# Substitutions in a minibinder against an Acinetobacter DUF1871 protein

A glutamate stands out on this target, a DUF1871 domain-containing protein from Acinetobacter, because it sits where an acidic stretch of helix meets a hydrophobic patch. Every structure and outcome here reflects a computer model's reading of the interface, not a laboratory measurement.

Target sequence: MNTEDKSDFFIHQLHEILLKDWDPKNIQKKPEFEDEYDSYIEDLLDIFAEENASQTQIVELLLYIEDTLSLKPNEKRAVSVADKIWQAFEEFIS

Starting binder sequence: EEEEEEEEEEEEEAEEEEEELYRSLLKRFPGYSPKTIRKIFSRYRKRFKKLKKTANGDPESIRALIRLRLIVILEILLIFKNA

Predicted structure:
């Protein structure tokens, strides 16, 4: 798989994880809003670009976003989603 | 047959827009080689140019531009994480 295909697949994985596993606004069943979380993908890439990237940074980002959206932060969900995101990232760089 | 001043102006404007995009990538990756970033960006610059010219603020065009930028960012990241 060439690097462009790997990148495209990873973006797709992140989109799906945010929409189907995280989904703090509960919008996954409303297809007109399926790209609602896409701006957060770039925030995740900023974490991955750091030399000391970690799953904890992803958890903190997700909780920060939930607070910014005036939602009740859900730590269990953030940890579970961060783990899936991190696994996808490790697959991307392998 | 003959070269037109309009064609030269369009190339200069396109080069300036490319340079702005390249500089934004440098800001995102300040510790990475500028030559590598420019090389990766140049592989996608015609696609950026085409998308920008056909974009008219519709959601699908905006989404395509965002996705293409994400692909470029990831290709740069992949090179440096595997170096």
């Amino acid at each position: 798989m060439n690097t462009e295909d790997k990148s495209d697949f990873f973006i797709h994985q992140l989109h799906e994880i945010l929409l189907k596993d995280w989904d703090p606004k509960n919008i996954q069943k409303k297809p007109e809003f399926e790209d609602e979380y896409d701006s957060y993908i770039e925030d995740l890439l900023d974490i991955f670009a750091e030399e000391n990237a970690s799953q904890t940074q992803i958890v903190e980002l997700l909780l920060y976003i939930e607070d910014t959206l005036s939602l009740k932060p859900n730590e269990k969900r953030a940890v579970s989603v961060a783990d899936k995101i991190w696994q996808a990232f490790e697959e991307f760089i392998s | 047959e003959e070269e037109e001043e309009e064609e030269e102006e369009e190339e200069e404007e396109a080069e300036e827009e490319e340079e702005e995009l390249y500089r934004s990538l440098l800001k995102r990756f300040p510790g990475y080689s500028p030559k590598t970033i420019r090389k990766i960006f140049s592989r996608y610059r015609k696609r950026f140019k085409k998308l920008k010219k056909t974009a008219n603020g519709d959601p699908e065009s905006i989404r395509a531009l965002i996705r293409l930028r994400l692909i470029v960012i990831l290709e740069i990241l992949l090179i440096f994480k595997n170096a």

That glutamate is E42. The 83-residue binder lays its third helix across the neighboring patch, while its first two helices reach acidic residues on either side. Each mutant is compared with its parent, the best design so far.

## Mutant 1: R to K at position 63

Is this substitution bad news for binding?

Result: No, the prediction is neutral. On helix 3, lysine keeps arginine's positive charge and its salt bridge to target D35. The parent stays.

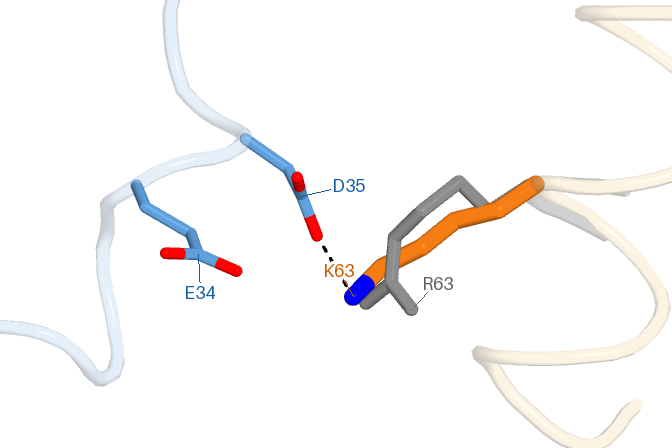
R to K at position 63, with the old side chain gray, the new one orange, and target E34 and D35 blue. Only one of the repeated predictions is pictured each time, with dashes for its possible hydrogen bonds; the text counts only contacts that most of the models share.

## Mutant 2: L to A at position 74

Does alanine here make the binder bind better?

Result: Yes, predicted binding rises sharply. In the middle of helix 3, leucine touches target S7, F10, I11, L45 and F92, whereas alanine reaches only S7 and I11. Elsewhere, binder R43 and R63 gain salt bridges to target E4 and E34, and binder I71 meets target D8. The smaller side chain may let the whole binder settle more comfortably. This mutant becomes the parent.

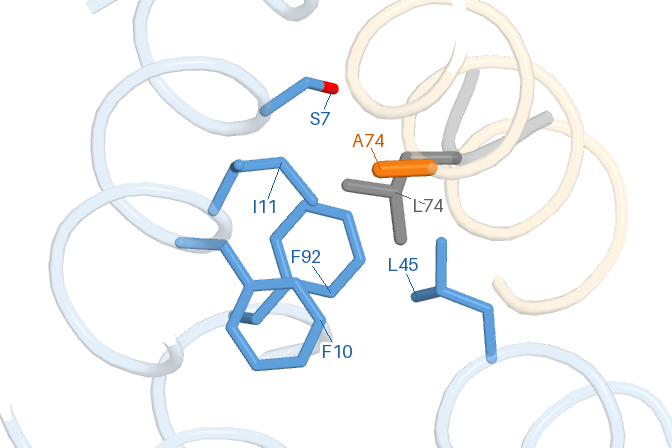
L to A at position 74, with target S7, F10, I11, L45 and F92.

## Mutant 3: Y to H at position 44

True or false: this mutant binds less tightly than the parent.

Result: True, it is predicted to bind less tightly. Histidine on helix 2 rests against target E4 as tyrosine does, but neighboring binder R43 loses its salt bridge to E4. The smaller ring may support this region less well. The parent stays.

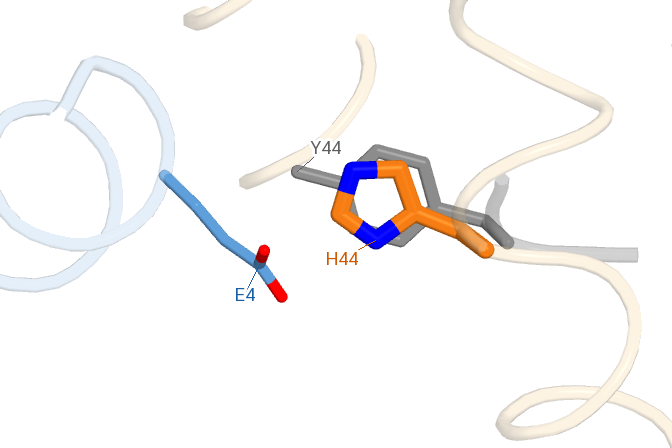
Y to H at position 44, beside target E4.

## Mutant 4: I to S at position 79

Is the serine version a better binder than the parent?

Result: Yes, it is predicted to be the better binder. Isoleucine, late in helix 3, only grazes target T3, and serine makes no lasting target contact. Binder L78 also loses touch with target K6, so the contacts do not explain the gain. Serine is carried forward.

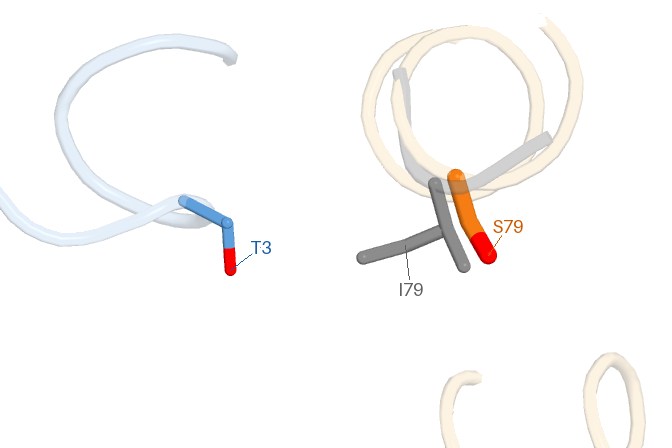
I to S at position 79, near target T3.

## Mutant 5: L to Y at position 70, E to M at position 75, L to I at position 77

Do these helix 3 substitutions damage the interface?

Result: Yes, binding is expected to suffer. Y70 adds contact with target L45 and a hydrogen bond to the D38 backbone, and binder I77 also reaches L45. However, M75 gives up glutamate's hydrogen bond to target T3, and binder R43 loses its bridge to target E4. No single substitution can be blamed, and none is kept.

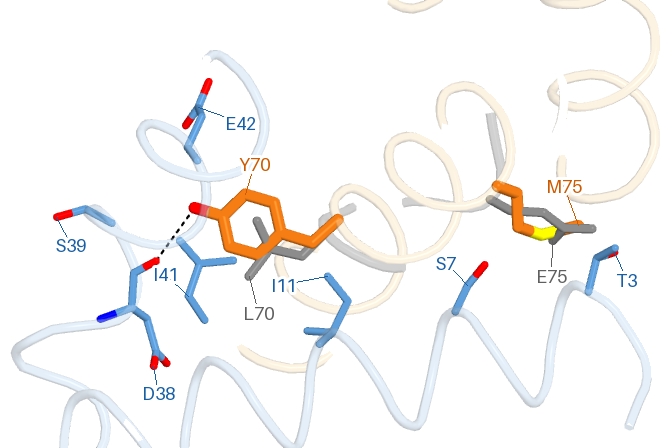
L to Y at position 70 and E to M at position 75, with target T3, S7, I11, D38, I41 and E42.

## Mutant 6: R to K at position 43, K to R at position 49, E to M at position 75

Is this combination bad news for binding?

Result: Yes, predicted binding suffers badly. On helix 2, K43 lacks arginine's salt bridge to target E4, while position 49 has no stable target contact with either residue. Binder M75 loses the hydrogen bonds to target T3 and S7. These neighboring losses may compound one another. The parent stays.

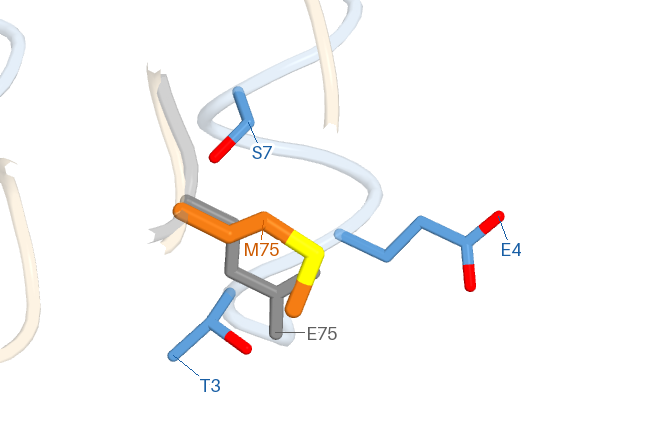
E to M at position 75, with target T3, E4 and S7.

## Mutant 7: L to Y at position 70

Does this substitution alone improve binding?

Result: No, computed binding stays about the same. Tyrosine keeps leucine's packing against target I11, I41 and E42, adding L45 and a hydrogen bond to the D38 backbone. Binder I73 loses contact with E42, perhaps offsetting those gains. The parent keeps leucine.

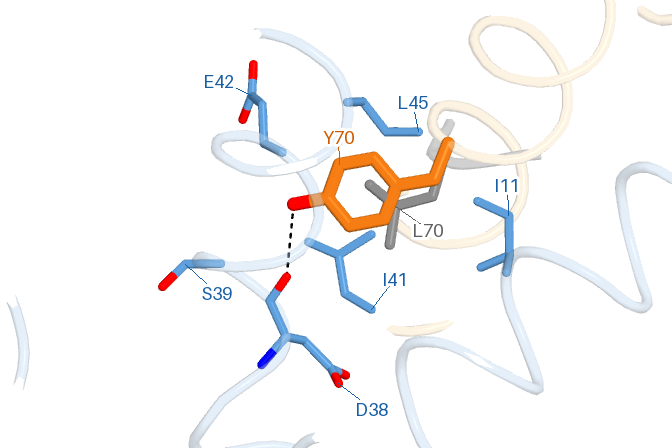
L to Y at position 70, with target I11, D38, I41, E42 and L45.

## Mutant 8: Y to H at position 44

True or false: with binder S79 now in place, the histidine mutant binds less tightly than the parent.

Result: True, modelled binding is weaker. Either ring touches target E4, but binder R43 again loses its salt bridge there, and binder E75 loses its hydrogen bond to target T3. Tyrosine may help position its neighbors, and it stays.

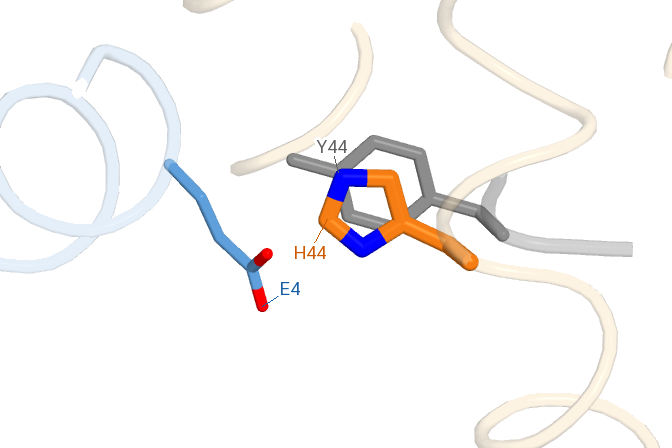
Y to H at position 44, next to target E4.

## Mutant 9: R to H at position 63, L to K at position 77, N to D at position 82

Is this version a better binder than the parent?

Result: No, it is predicted to be far poorer. In the parent, R63 pairs with target D35, L77 lies against target F48 and A49, and N82 brushes target I93. The mutant cannot be placed reliably, so its contacts are unknown. Removing charge beside an acid or putting charge on a hydrophobic surface could each contribute. The parent stays.

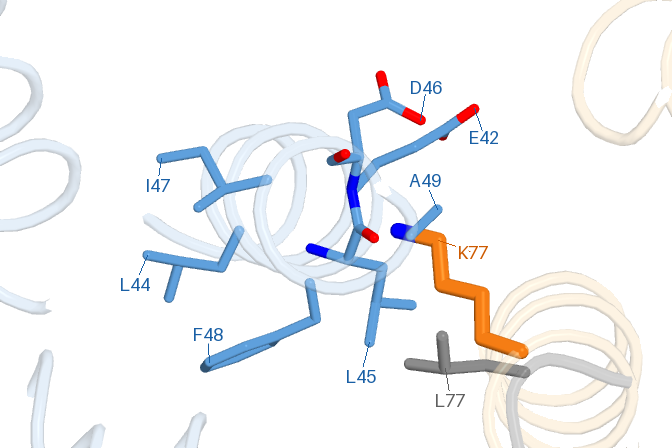
L to K at position 77, overlaid on the parent's pose, with target L45, D46, F48 and A49.

## Mutant 10: R to K at position 63

Does lysine here damage the current parent's interface?

Result: No, binding is expected to hold about level. Lysine still touches target D35, but the salt bridge moves to adjacent E34, suggesting that either acid can serve as partner. The parent keeps arginine.

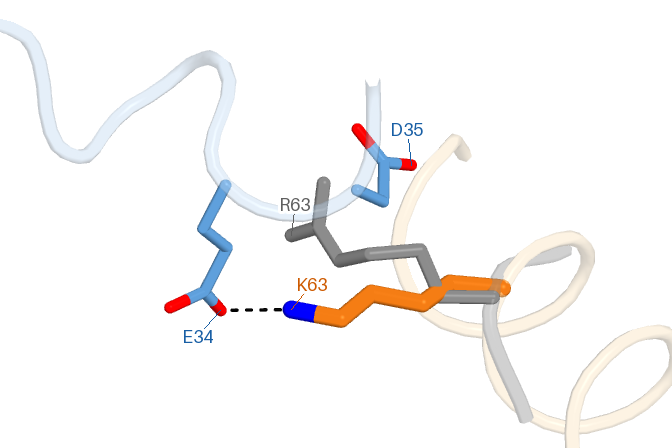
R to K at position 63, beside target E34 and D35.

## Mutant 11: R to L at position 63

Is leucine here bad news for binding?

Result: Yes, predicted binding suffers. Leucine retains contact with target D35 but cannot form arginine's salt bridge. Since lysine is tolerated, positive charge seems to be what suits this acidic spot. The parent stays.

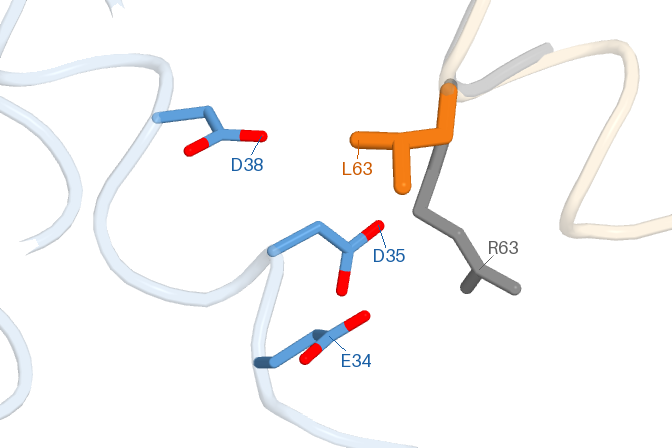
R to L at position 63, with target E34, D35 and D38.

## Mutant 12: R to K at position 28, G to A at position 57, R to K at position 63

Do these substitutions make the binder bind better?

Result: Yes, predicted binding goes up. On helix 1, K28 preserves arginine's salt bridges to target E42 and D46. Binder K63 touches target D35 without the earlier bridge, and position 57 makes no lasting target contact before or after. Alanine may steady helix 2 better than flexible glycine, but the contacts offer no explanation and no substitution earns sole credit. All three are carried forward.

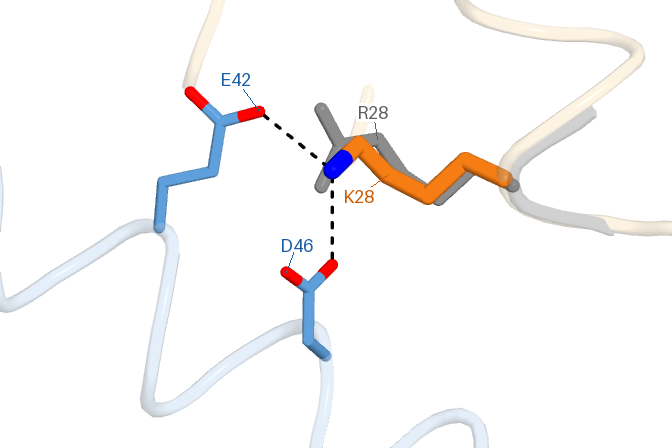
R to K at position 28, with target E42 and D46.

## Mutant 13: E to M at position 75

True or false: this mutant binds less tightly than the parent.

Result: True, computed binding is weaker. Methionine removes a negative charge close to target E4, but it also gives up the hydrogen bond and packing with target T3, and binder I71 parts from target I11. Those losses appear to outweigh any relief from repulsion. Glutamate stays.

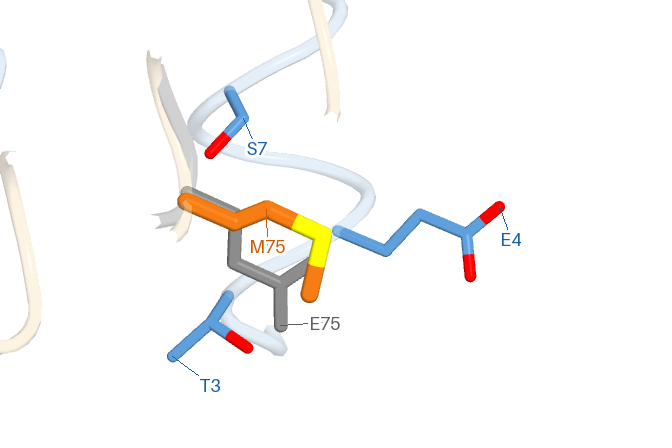
E to M at position 75, near target T3, E4 and S7.

## Mutant 14: R to K at position 67

Is the lysine version a better binder than the parent?

Result: No, they are predicted to be on par. On helix 3, lysine keeps the salt bridge to target D8 while losing arginine's hydrogen bond to the D8 backbone and its contact with target I11. The charge pairing seems sufficient. The parent stays.

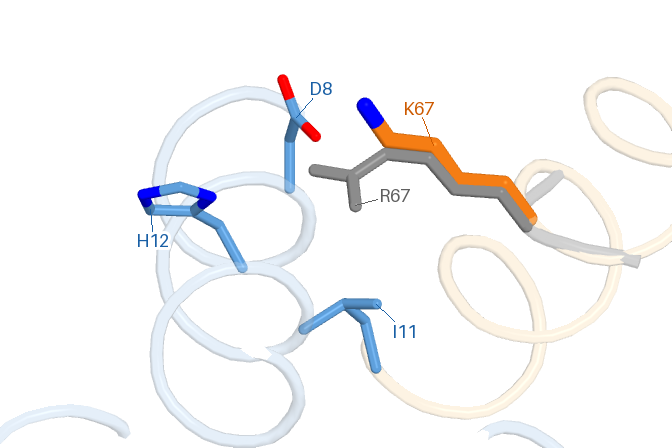
R to K at position 67, with target D8, I11 and H12.

## Mutant 15: Y to W at position 44

Does tryptophan here damage the interface?

Result: Yes, binding is expected to suffer. The larger ring still meets target E4, but binder R47 loses its salt bridge there. Farther away, binder F29 and I73 lose contact with target A49 and E42, respectively, suggesting that the bulk disturbs the overall fit. Tyrosine stays.

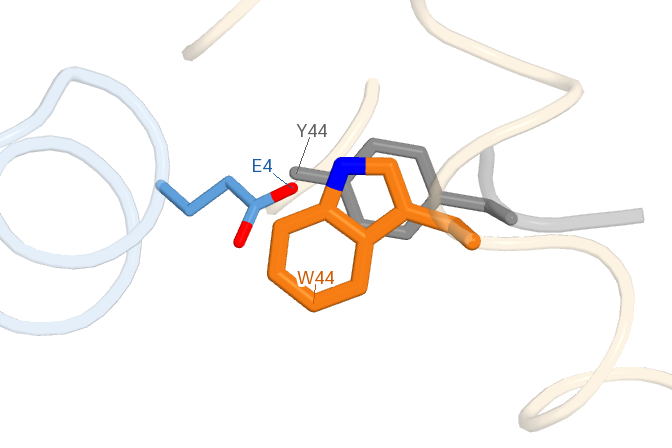
Y to W at position 44, beside target E4.

## Mutant 16: I to E at position 73

Is glutamate here bad news for binding?

Result: Yes, predicted binding falls steeply. Isoleucine on helix 3 covers target E42 and L45. Glutamate loses that packing and brings a negative charge close to E42, which also loses its salt bridge with binder R69. Repulsion and lost hydrophobic contact probably act together. The parent stays.

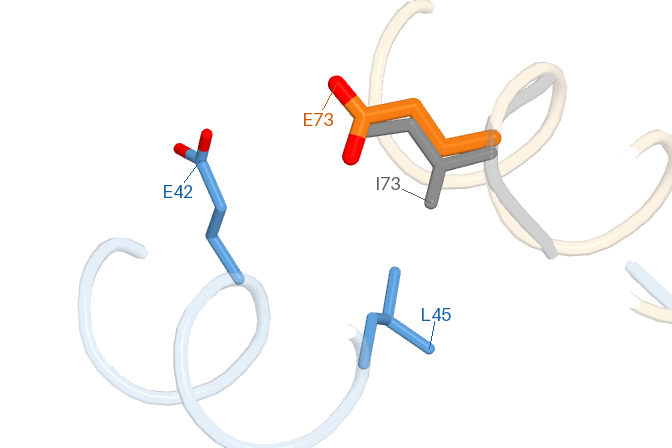
I to E at position 73, with target E42 and L45.

## Mutant 17: K to Q at position 28

Does glutamine here improve binding?

Result: No, modelled binding gets worse. Lysine forms salt bridges with target E42 and D46, whereas neutral glutamine offers only a hydrogen bond to D46. This acidic pair appears to favor a positive partner. Lysine stays.

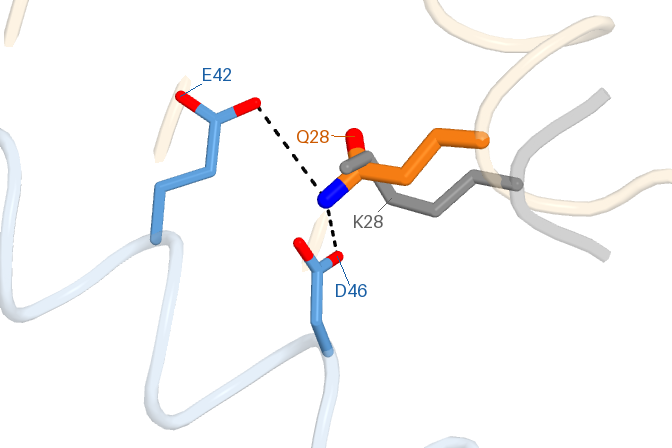
K to Q at position 28, with target E42 and D46.

## Mutant 18: Y to H at position 44, E to M at position 75, L to I at position 77

True or false: this combination binds less tightly than the parent.

Result: True, predicted binding weakens. H44 gains a hydrogen bond to target E4, but binder R43 loses its bridge there. M75 lets go of target T3, and I77 trades target F48 for L45. The first two substitutions are each unfavorable alone, so the effect of I77 remains unclear. None is kept.

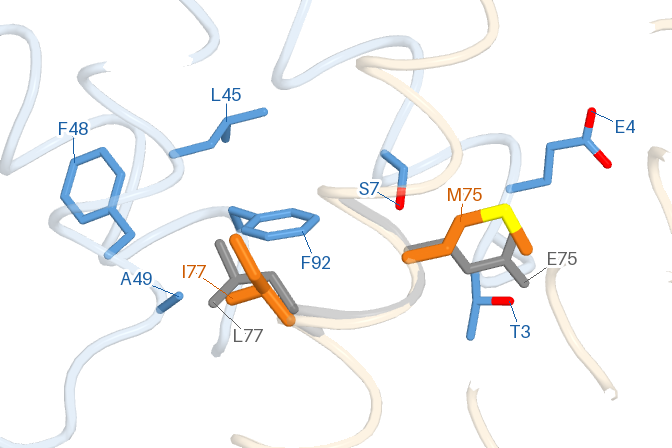
L to I at position 77 and E to M at position 75, with target T3, E4, S7, L45, F48 and A49.

## Mutant 19: L to Y at position 70, E to M at position 75, N to H at position 82

Is this version a better binder than the parent?

Result: No, it is predicted to be much poorer. The binder shifts on the target: Y70 moves from target I11, I41 and E42 to T3, S7 and F92, while M75 moves from around target T3 to E42 and L45. Position 82 grazes target D35 instead of I93. The rearrangement probably reflects the substitutions acting together. The parent stays.

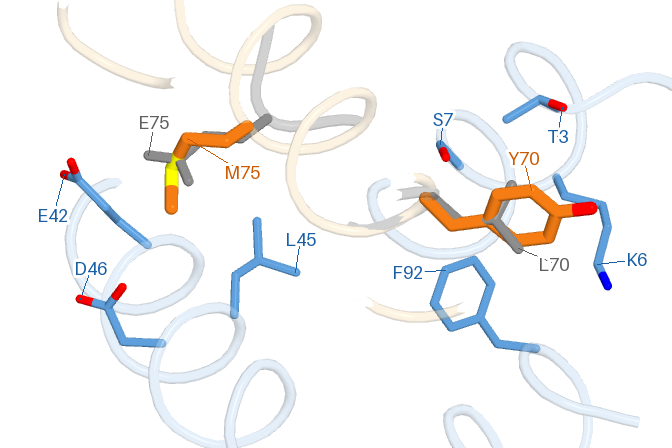
L to Y at position 70 and E to M at position 75, with the parent overlaid on the mutant's pose near target T3, S7, E42, L45 and F92.

## What this target wants from a binder

The best design is mutant 12, predicted to bind far better than the start through a confidently modelled interface. It carries K28, A57, K63, A74 and S79.

Final binder sequence: EEEEEEEEEEEEEAEEEEEELYRSLLKKFPGYSPKTIRKIFSRYRKRFKKLKKTANADPESIKALIRLRLIVIAEILLSFKNA

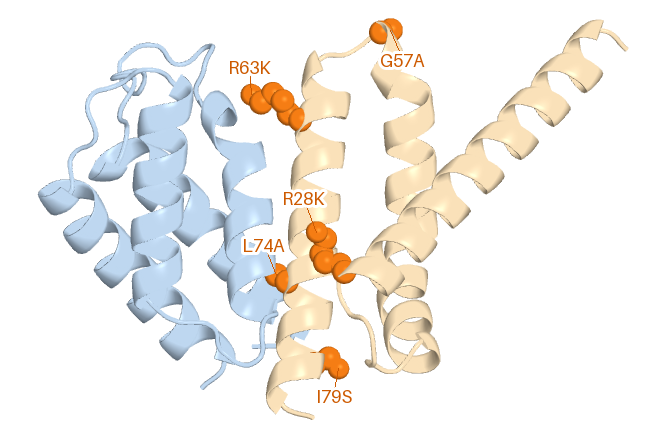
The final complex, with the target pale blue, the binder pale orange, and side chains that differ from the start as orange spheres.

The predictions favor a hydrophobic face on helix 3, where binder L70, I71, I73, L77 and L78 cover target I11, I41, L45, F48, A49, F92 and I93. Within that face, small alanine suits position 74 much better than leucine, while position 70 tolerates tyrosine. Just outside it, serine is preferred to isoleucine at position 79.

Around this core, they favor positive side chains facing the target's acids: binder K28 by E42 and D46, R69 by E42, R43 and R47 by E4, and lysine or arginine at positions 63 and 67 by D35 and D8. Near the target's N terminus, they favor tyrosine at binder position 44 and a hydrogen-bonding glutamate at 75.

The predictions argue against an acid at binder position 73, neutral replacements at 28 or 63, histidine or tryptophan at 44, and methionine at 75. They also suggest judging a side chain by its effect on the whole interface, since one that touches less of the target can leave its neighbors better placed.